Target, a bacterial thioesterase domain-containing protein: MPEPLAGAREMWAADAASAGLGMRVEDLGEGRAVVSMVVRDDMVNGHDLCHGGLIASLADSAFALACNSHGPVTVAAGFSIDFLEPARLGQVLRAEAREVSLRGRSGVYDVTVRADDPAVGEVIAVFRGRSRSLGRPVGSGDGAG

Starting design, a 68-residue minibinder: SALAARIERVKAQSPRAREIVELFLDSIRRRYAGRPPSTPAELREVARKIRIALDYVERLLDAGLGLR

Nothing was measured in the laboratory; all structures and outcomes were computed predictions.

## Mutant 1

Arg31→Met replaced a binder helix 2 arginine that formed a salt bridge with target Asp41 and hydrogen-bonded to its backbone. Predicted binding strength was far lower than for the starting design, which was retained. The mutant could not be placed reliably on the target. Methionine has neither the charge nor the donor groups of arginine, which probably explained the loss.

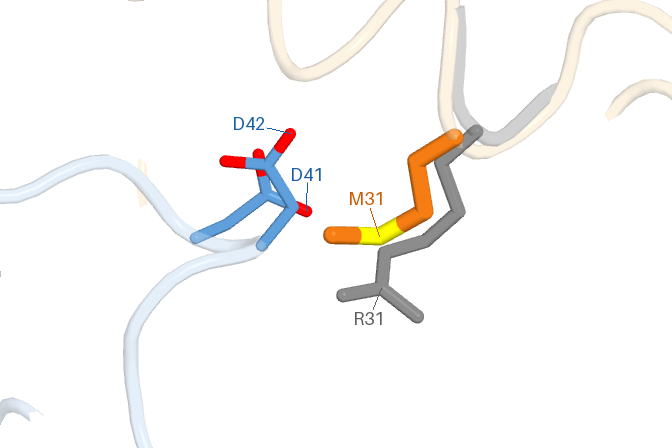
Arg31→Met overlaid on the earlier pose near target Asp41 and Asp42, with the old side chain gray, the new one orange and target residues blue. Here and below, any dashes link polar atoms that lie close in one sampled model; the text counts only contacts that most of the models share.

## Mutant 2

Ile20→Met and Ser27→Glu in helix 2 were combined with Lys49→Val in helix 3. Ile20 had touched target Val38 and Val92, Ser27 had rested on target Arg40, and Lys49 had paired with target Asp41 while contacting Leu89. The set was annotated as strongly reducing predicted affinity and was dropped. No dependable binding mode emerged. Removing a positive charge and adding a negative one near Asp41 may both have contributed.

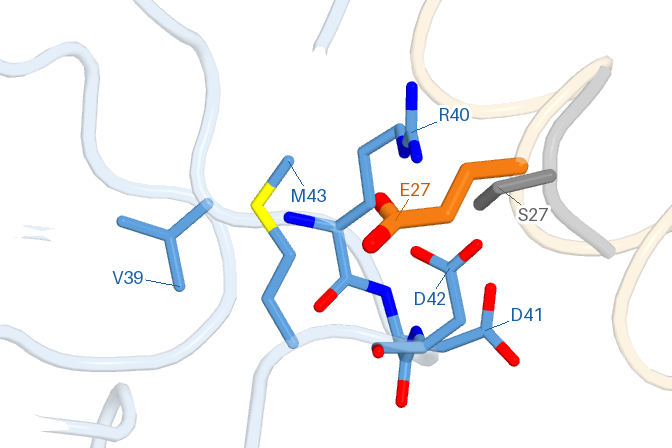
Ser27→Glu overlaid on the earlier pose, with target Arg40, Asp41 and Asp42.

## Mutant 3

This mutant carried Ile20→Ser, Leu60→Tyr in helix 3 and Leu65→Phe in the following loop. Ile20 had covered target Val38 and Val92, both leucines had touched target Pro118, and Leu60 had also met target Asp116. The computed call was far worse, and the starting design stood. The arrangement of the complex was uncertain, so lost hydrophobic contact at position 20 could not be distinguished from crowding by the two rings.

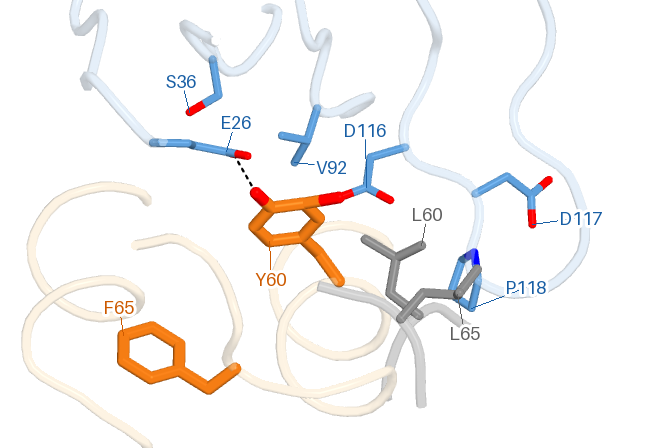
Leu60→Tyr and Leu65→Phe, with target Val92, Asp116, Asp117 and Pro118.

## Mutant 4

Leu23→Pro in helix 2 accompanied Arg48→Leu and Tyr56→Phe in helix 3. Leu23 had contacted target Val38, and Arg48 had paired with target Asp48. Tyr56 had lain against target Gly90, Gln91, Val92 and Asp116, hydrogen-bonding to the backbone of the last two. The model indicated severely impaired binding, and the set was discarded. No credible complex was obtained. Proline may have distorted the helix, while the other substitutions removed a charge and a hydroxyl.

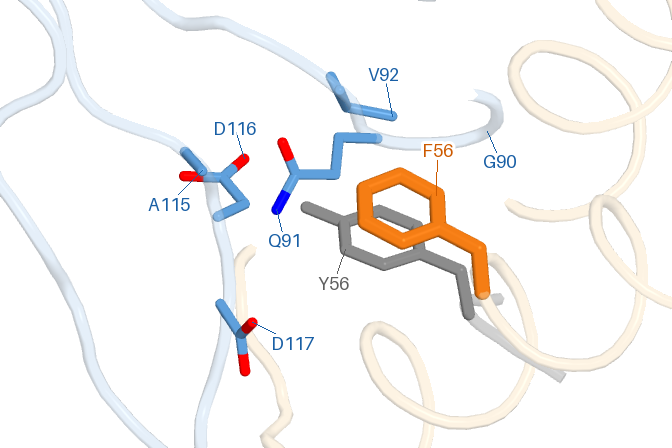
Tyr56→Phe overlaid on the earlier pose, with target Gly90, Gln91, Val92 and Asp116.

## Mutant 5

Ala12→Arg, at a helix 1 position without lasting target contact, was combined with Leu23→Gln and Tyr56→Asn. Leu23 had rested on target Val38, and Tyr56 on target Gly90 to Val92 and Asp116. Predicted binding strength was far higher than for the starting design, and this became the best design so far.

Gln23 hydrogen-bonded to the backbone of target Gly22, and Asn56 to target Asp116 and the Gly90 backbone. Binder Leu65 gained contact with target Asp117, while Arg12 found no steady partner. Amides may have suited these polar groups better, although this mutant alone could not apportion the gain.

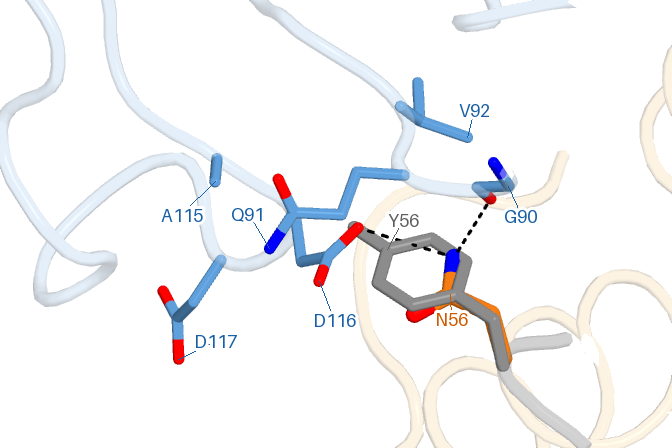
Tyr56→Asn, with target Gly90, Gln91, Val92 and Asp116.

## Mutant 6

Gly66→Arg, made in mutant 5, changed a binder loop residue that grazed target Arg94. It was annotated as neutral for predicted affinity and was not kept. Arg66 made no persistent target contact, which probably explained its small influence. Binder Arg16 came near the like-charged Arg94 without evident cost.

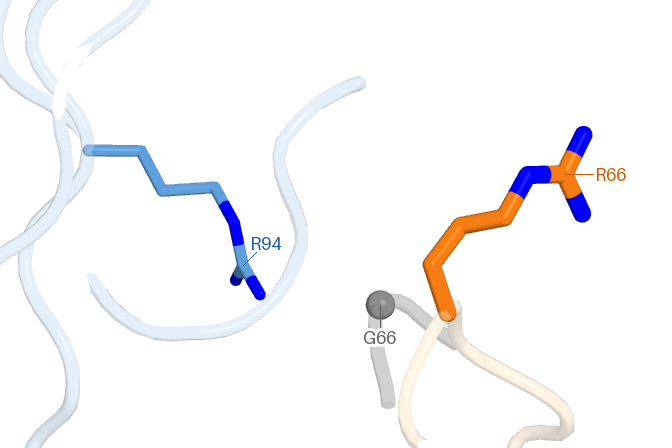
Gly66→Arg, with target Arg94.

## Mutant 7

Leu60→His replaced the helix 3 leucine that now lay against target Val92 and Asp116. The predicted result was worse than for the best design so far, so leucine stayed. His60 still touched Asp116 but no longer Val92, suggesting that the more polar ring gave up useful hydrophobic contact.

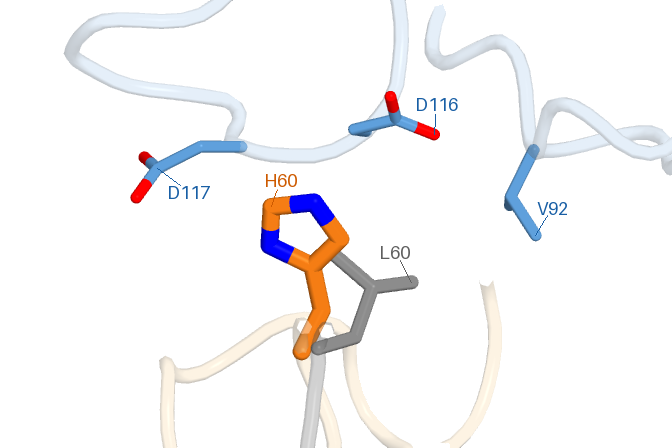
Leu60→His, with target Val92, Asp116 and Asp117.

## Mutant 8

Ile20→Arg, Ser27→Tyr and Arg31→His all fell in helix 2. Ile20 had contacted target Val38 and Val92, Ser27 and Arg31 had hydrogen-bonded to the target Asp41 backbone, and Arg31 had also paired with its carboxylate. Modelled binding was greatly impaired, and none was retained. The binder's position was unresolved. A charge against the valines, extra bulk at position 27 and a lost salt bridge were all plausible causes.

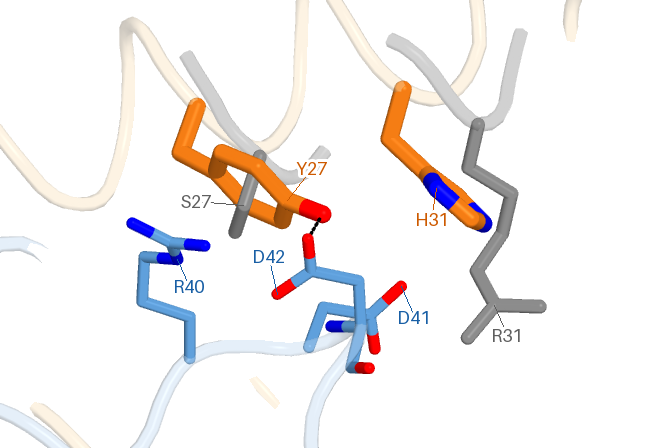
Ser27→Tyr and Arg31→His, with target Arg40, Asp41 and Asp42.

## Mutant 9

Gly66→Ala added a methyl group where the binder loop lightly brushed target Arg94. Predicted binding strength seemed level with the best design so far, and glycine was kept. The Ala66 backbone hydrogen-bonded to Arg94, but a bond at this peripheral position apparently added little.

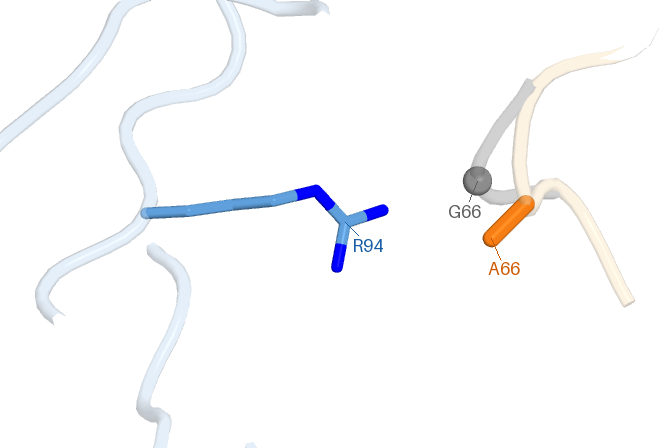
Gly66→Ala, with target Arg94.

## Mutant 10

Arg30→Tyr removed a helix 2 arginine that formed a salt bridge with target Asp42 while lying close to target Arg40. It was annotated as reducing predicted affinity and was dropped. Tyr30 had no stable target contact. Binder Gln23 gained a hydrogen bond to Arg40, and binder Phe24 lost contact with target Gly90. The salt bridge had probably outweighed any repulsion between the arginines.

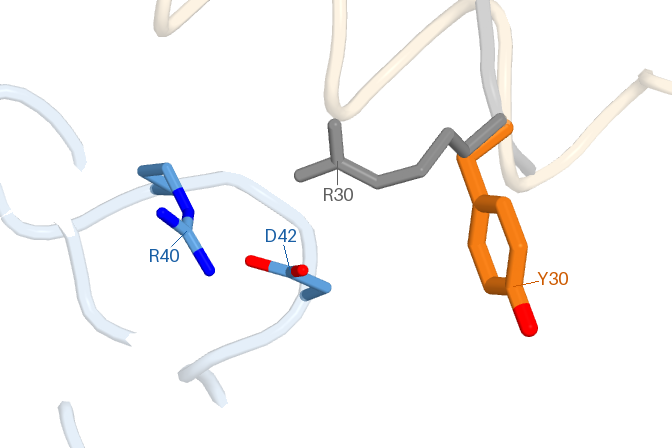
Arg30→Tyr, with target Arg40 and Asp42.

## Mutant 11

Leu65→Met altered the binder loop residue resting on target Asp117. The computed call was no appreciable difference, leaving the best design so far unchanged. Met65 reached target Pro118 as well as Asp117, and one hydrophobic side chain seemed to serve about as well as the other.

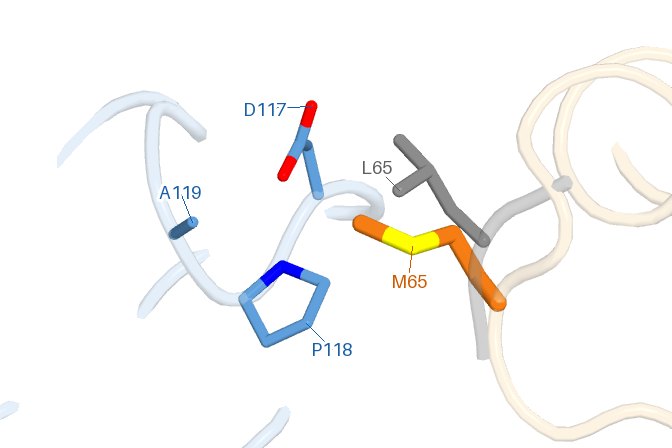
Leu65→Met, with target Asp117, Pro118 and Ala119.

## Mutant 12

Ser27→Asp replaced the helix 2 serine that touched target Arg40 and hydrogen-bonded to the Asp41 backbone. The model returned much poorer binding, and serine was retained. No reliable placement was found. Aspartate lacks the hydroxyl donor and was probably repelled by target Asp41 and Asp42, despite the adjacent Arg40.

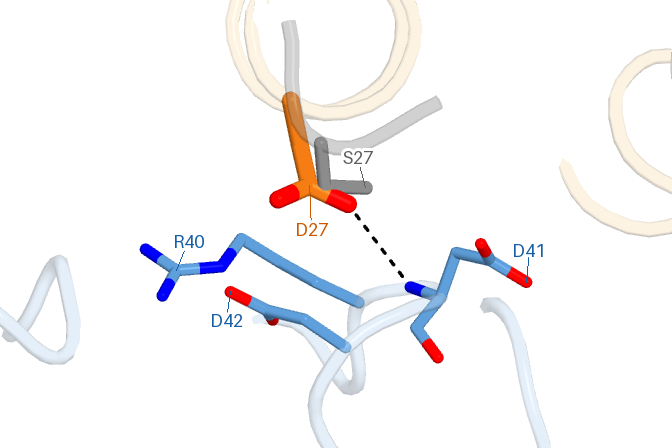
Ser27→Asp, with target Arg40, Asp41 and Asp42.

## Mutant 13

Arg31→His and Asn56→Ile were combined with Arg68→Tyr at the binder's C-terminus. Arg31 had paired with target Asp41, Asn56 had hydrogen-bonded to target Gly90 and Asp116, and Arg68 had only skimmed target Arg24. Predicted binding strength fell far below that of the best design so far, and the set was rejected. The complex was poorly defined, possibly because polar anchors on two helices were removed together.

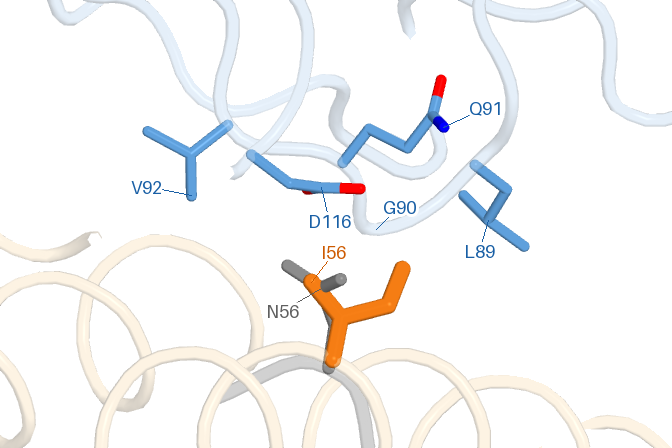
Asn56→Ile, with target Gly90, Gln91, Val92 and Asp116.

## Mutant 14

Arg30→Tyr, Arg31→Met and Asn56→Ile replaced the salt-bridge partners of target Asp42 and Asp41 and the hydrogen-bond partner of target Gly90 and Asp116. The annotation was a large reduction in predicted affinity, and mutant 5 remained in place. No trustworthy geometry resulted. Each arginine substitution had been unfavorable alone, so the share due to Ile56 could not be judged.

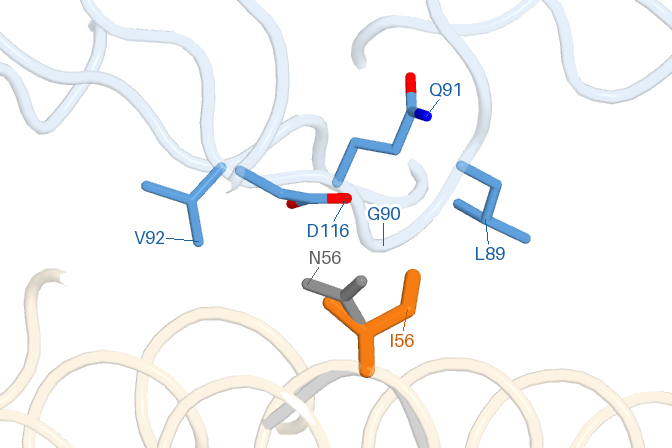
Asn56→Ile overlaid on the earlier pose, with target Gly90, Gln91, Val92 and Asp116.

## Mutant 15

Ile20→Val, Ala53→Asn and Asn56→Phe were made together. Ile20 had touched target Val38 and Val92, Ala53 in helix 3 had lacked a steady partner, and Asn56 had bonded to target Gly90 and Asp116. The prediction was far worse, and none was carried forward.

Val20 kept both valine contacts, and Asn53 only grazed target Val38 and Gly90. Phe56 lay on target Gly90 and Gln91 without hydrogen bonds. Among other shifts, binder Glu45 approached the like-charged target Asp48. That repulsion and the missing bonds may have contributed.

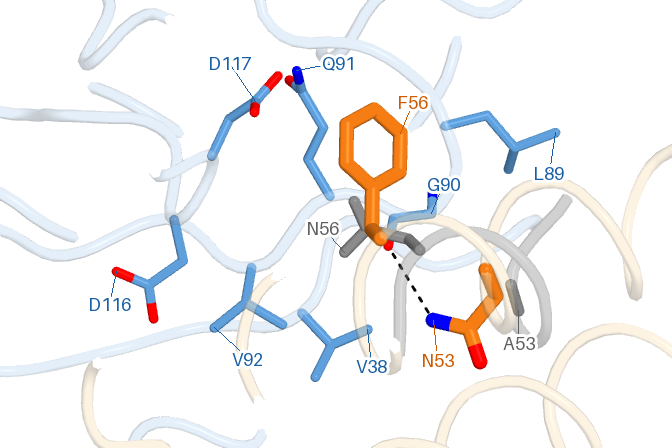
Asn56→Phe and Ala53→Asn, with target Val38, Gly90, Gln91 and Asp116.

## Mutant 16

Ala53→Leu enlarged the helix 3 alanine that had no consistent contact with the target. The model indicated greatly improved binding, and this mutant became the best design so far.

Leu53 settled against target Gly90, probably filling space over a residue with no side chain. Binder Gln23 gained a hydrogen bond to target Arg40, and the Leu65 backbone gained one to target Arg94. These gains apparently outweighed the loss of the salt bridge from binder Arg16 to target Glu26 and of packing on Gly90 by binder Phe24 and Asn56.

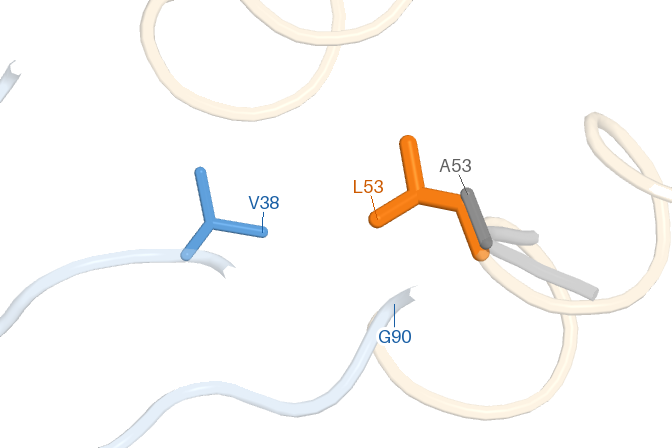
Ala53→Leu, with target Val38 and Gly90.

## Mutant 17

Asn56→Leu, made in mutant 16, replaced the amide that hydrogen-bonded to target Asp116 and the Gly90 backbone. Predicted binding strength was lower, so asparagine stayed. Leu56 touched target Gly90 and Gln91 but made neither bond, and binder Leu65 lost its contacts with target Arg94 and Asp117. Since leucine and asparagine are similar in size, polarity was the likely difference.

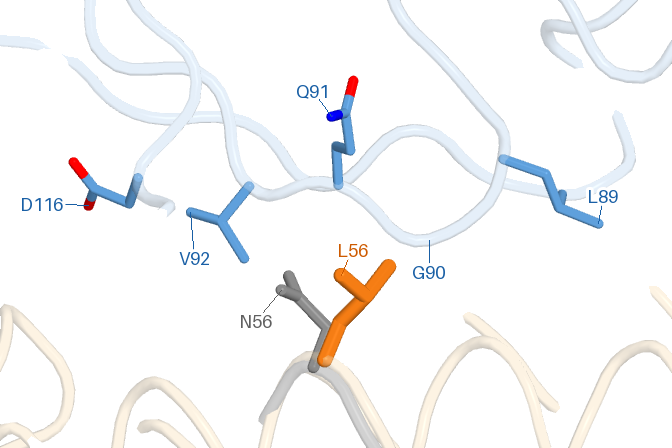
Asn56→Leu, with target Gly90, Gln91 and Asp116.

## Mutant 18

Leu60→Ala shortened the helix 3 side chain spanning target Val92 and Asp116. It was annotated as lowering predicted affinity and was not adopted. Ala60 scarcely reached Asp116, binder Asn56 lost its bond to that residue, and binder Ile52 left target Leu89. Restored contacts with target Glu26 and Gly90 did not compensate, suggesting that leucine helped to seat helix 3.

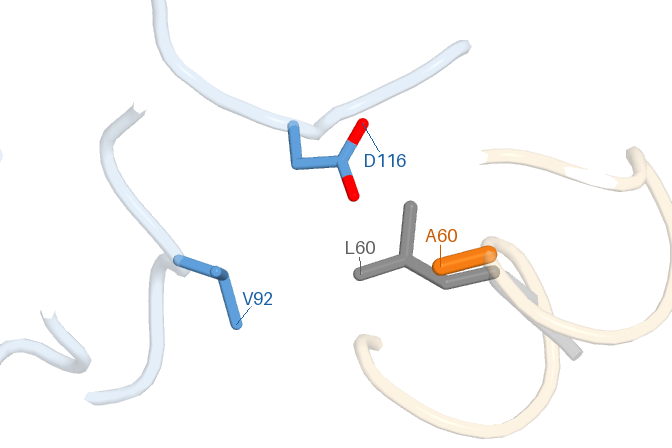
Leu60→Ala, with target Val92 and Asp116.

## Mutant 19

Asn56→Tyr put the starting residue back in place of the asparagine bonded to target Gly90 and Asp116. Modelled binding was much weaker than for the best design so far, and the substitution was discarded. Tyr56 rested on target Gly90 and Gln91 without the hydrogen bonds of either asparagine or the original tyrosine. This supported a role for Asn56 in the gain of mutant 5, although Leu53 might also have left the ring less room.

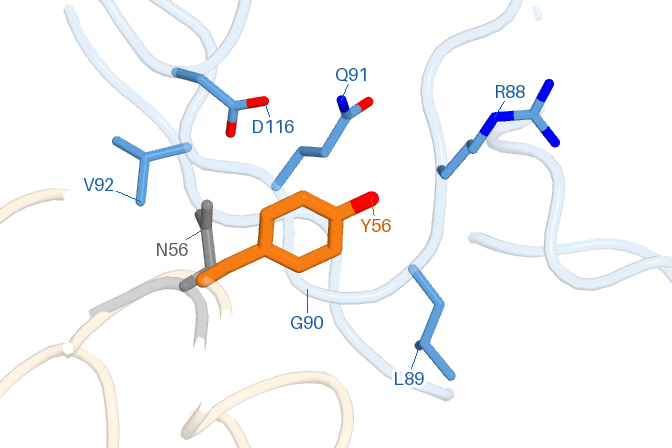
Asn56→Tyr, with target Gly90, Gln91, Val92 and Asp116.

## Final design and target preferences

The best design overall was mutant 16, which carried Ala12→Arg, Leu23→Gln, Ala53→Leu and Tyr56→Asn. It was predicted to bind far better than the starting design, and its interface was modelled with confidence.

Final sequence: SALAARIERVKRQSPRAREIVEQFLDSIRRRYAGRPPSTPAELREVARKIRILLDNVERLLDAGLGLR

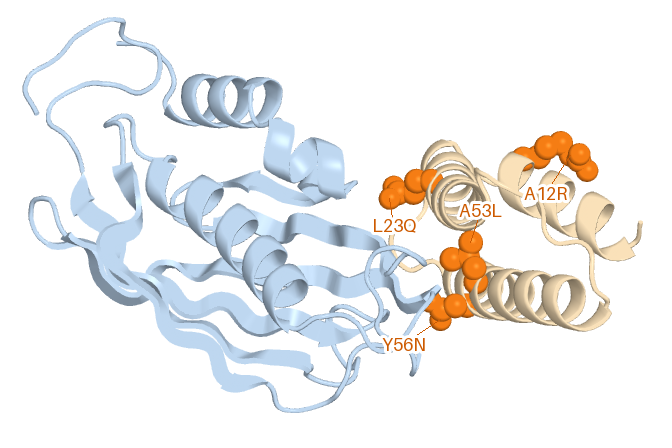
The whole final complex, with the target pale blue, the binder pale orange and side chains that differ from the start as orange spheres.

On binder helix 2, the predictions favored arginines at positions 30 and 31 facing target Asp42 and Asp41, and a small hydrogen-bond donor, serine, at 27. On helix 3, they favored leucine at 53 over target Gly90, asparagine at 56 bridging Gly90 and Asp116, and leucine at 60 reaching target Val92.

Other contacts were present but never tested singly. Hydrophobic Ile20, Phe24 and Ile52 covered target Val38 and Leu89, Gln23 hydrogen-bonded to target Arg40, and Glu19, Arg48 and Lys49 paired with target Arg24, Asp48 and Asp41, respectively. Binder loop positions 65 and 66 tolerated the single substitutions tried, without benefit.

The predictions disfavored replacing binder Arg30 or Arg31 with uncharged residues, placing an acid at 27, putting alanine or histidine at 60, and introducing hydrophobic or aromatic side chains at 56.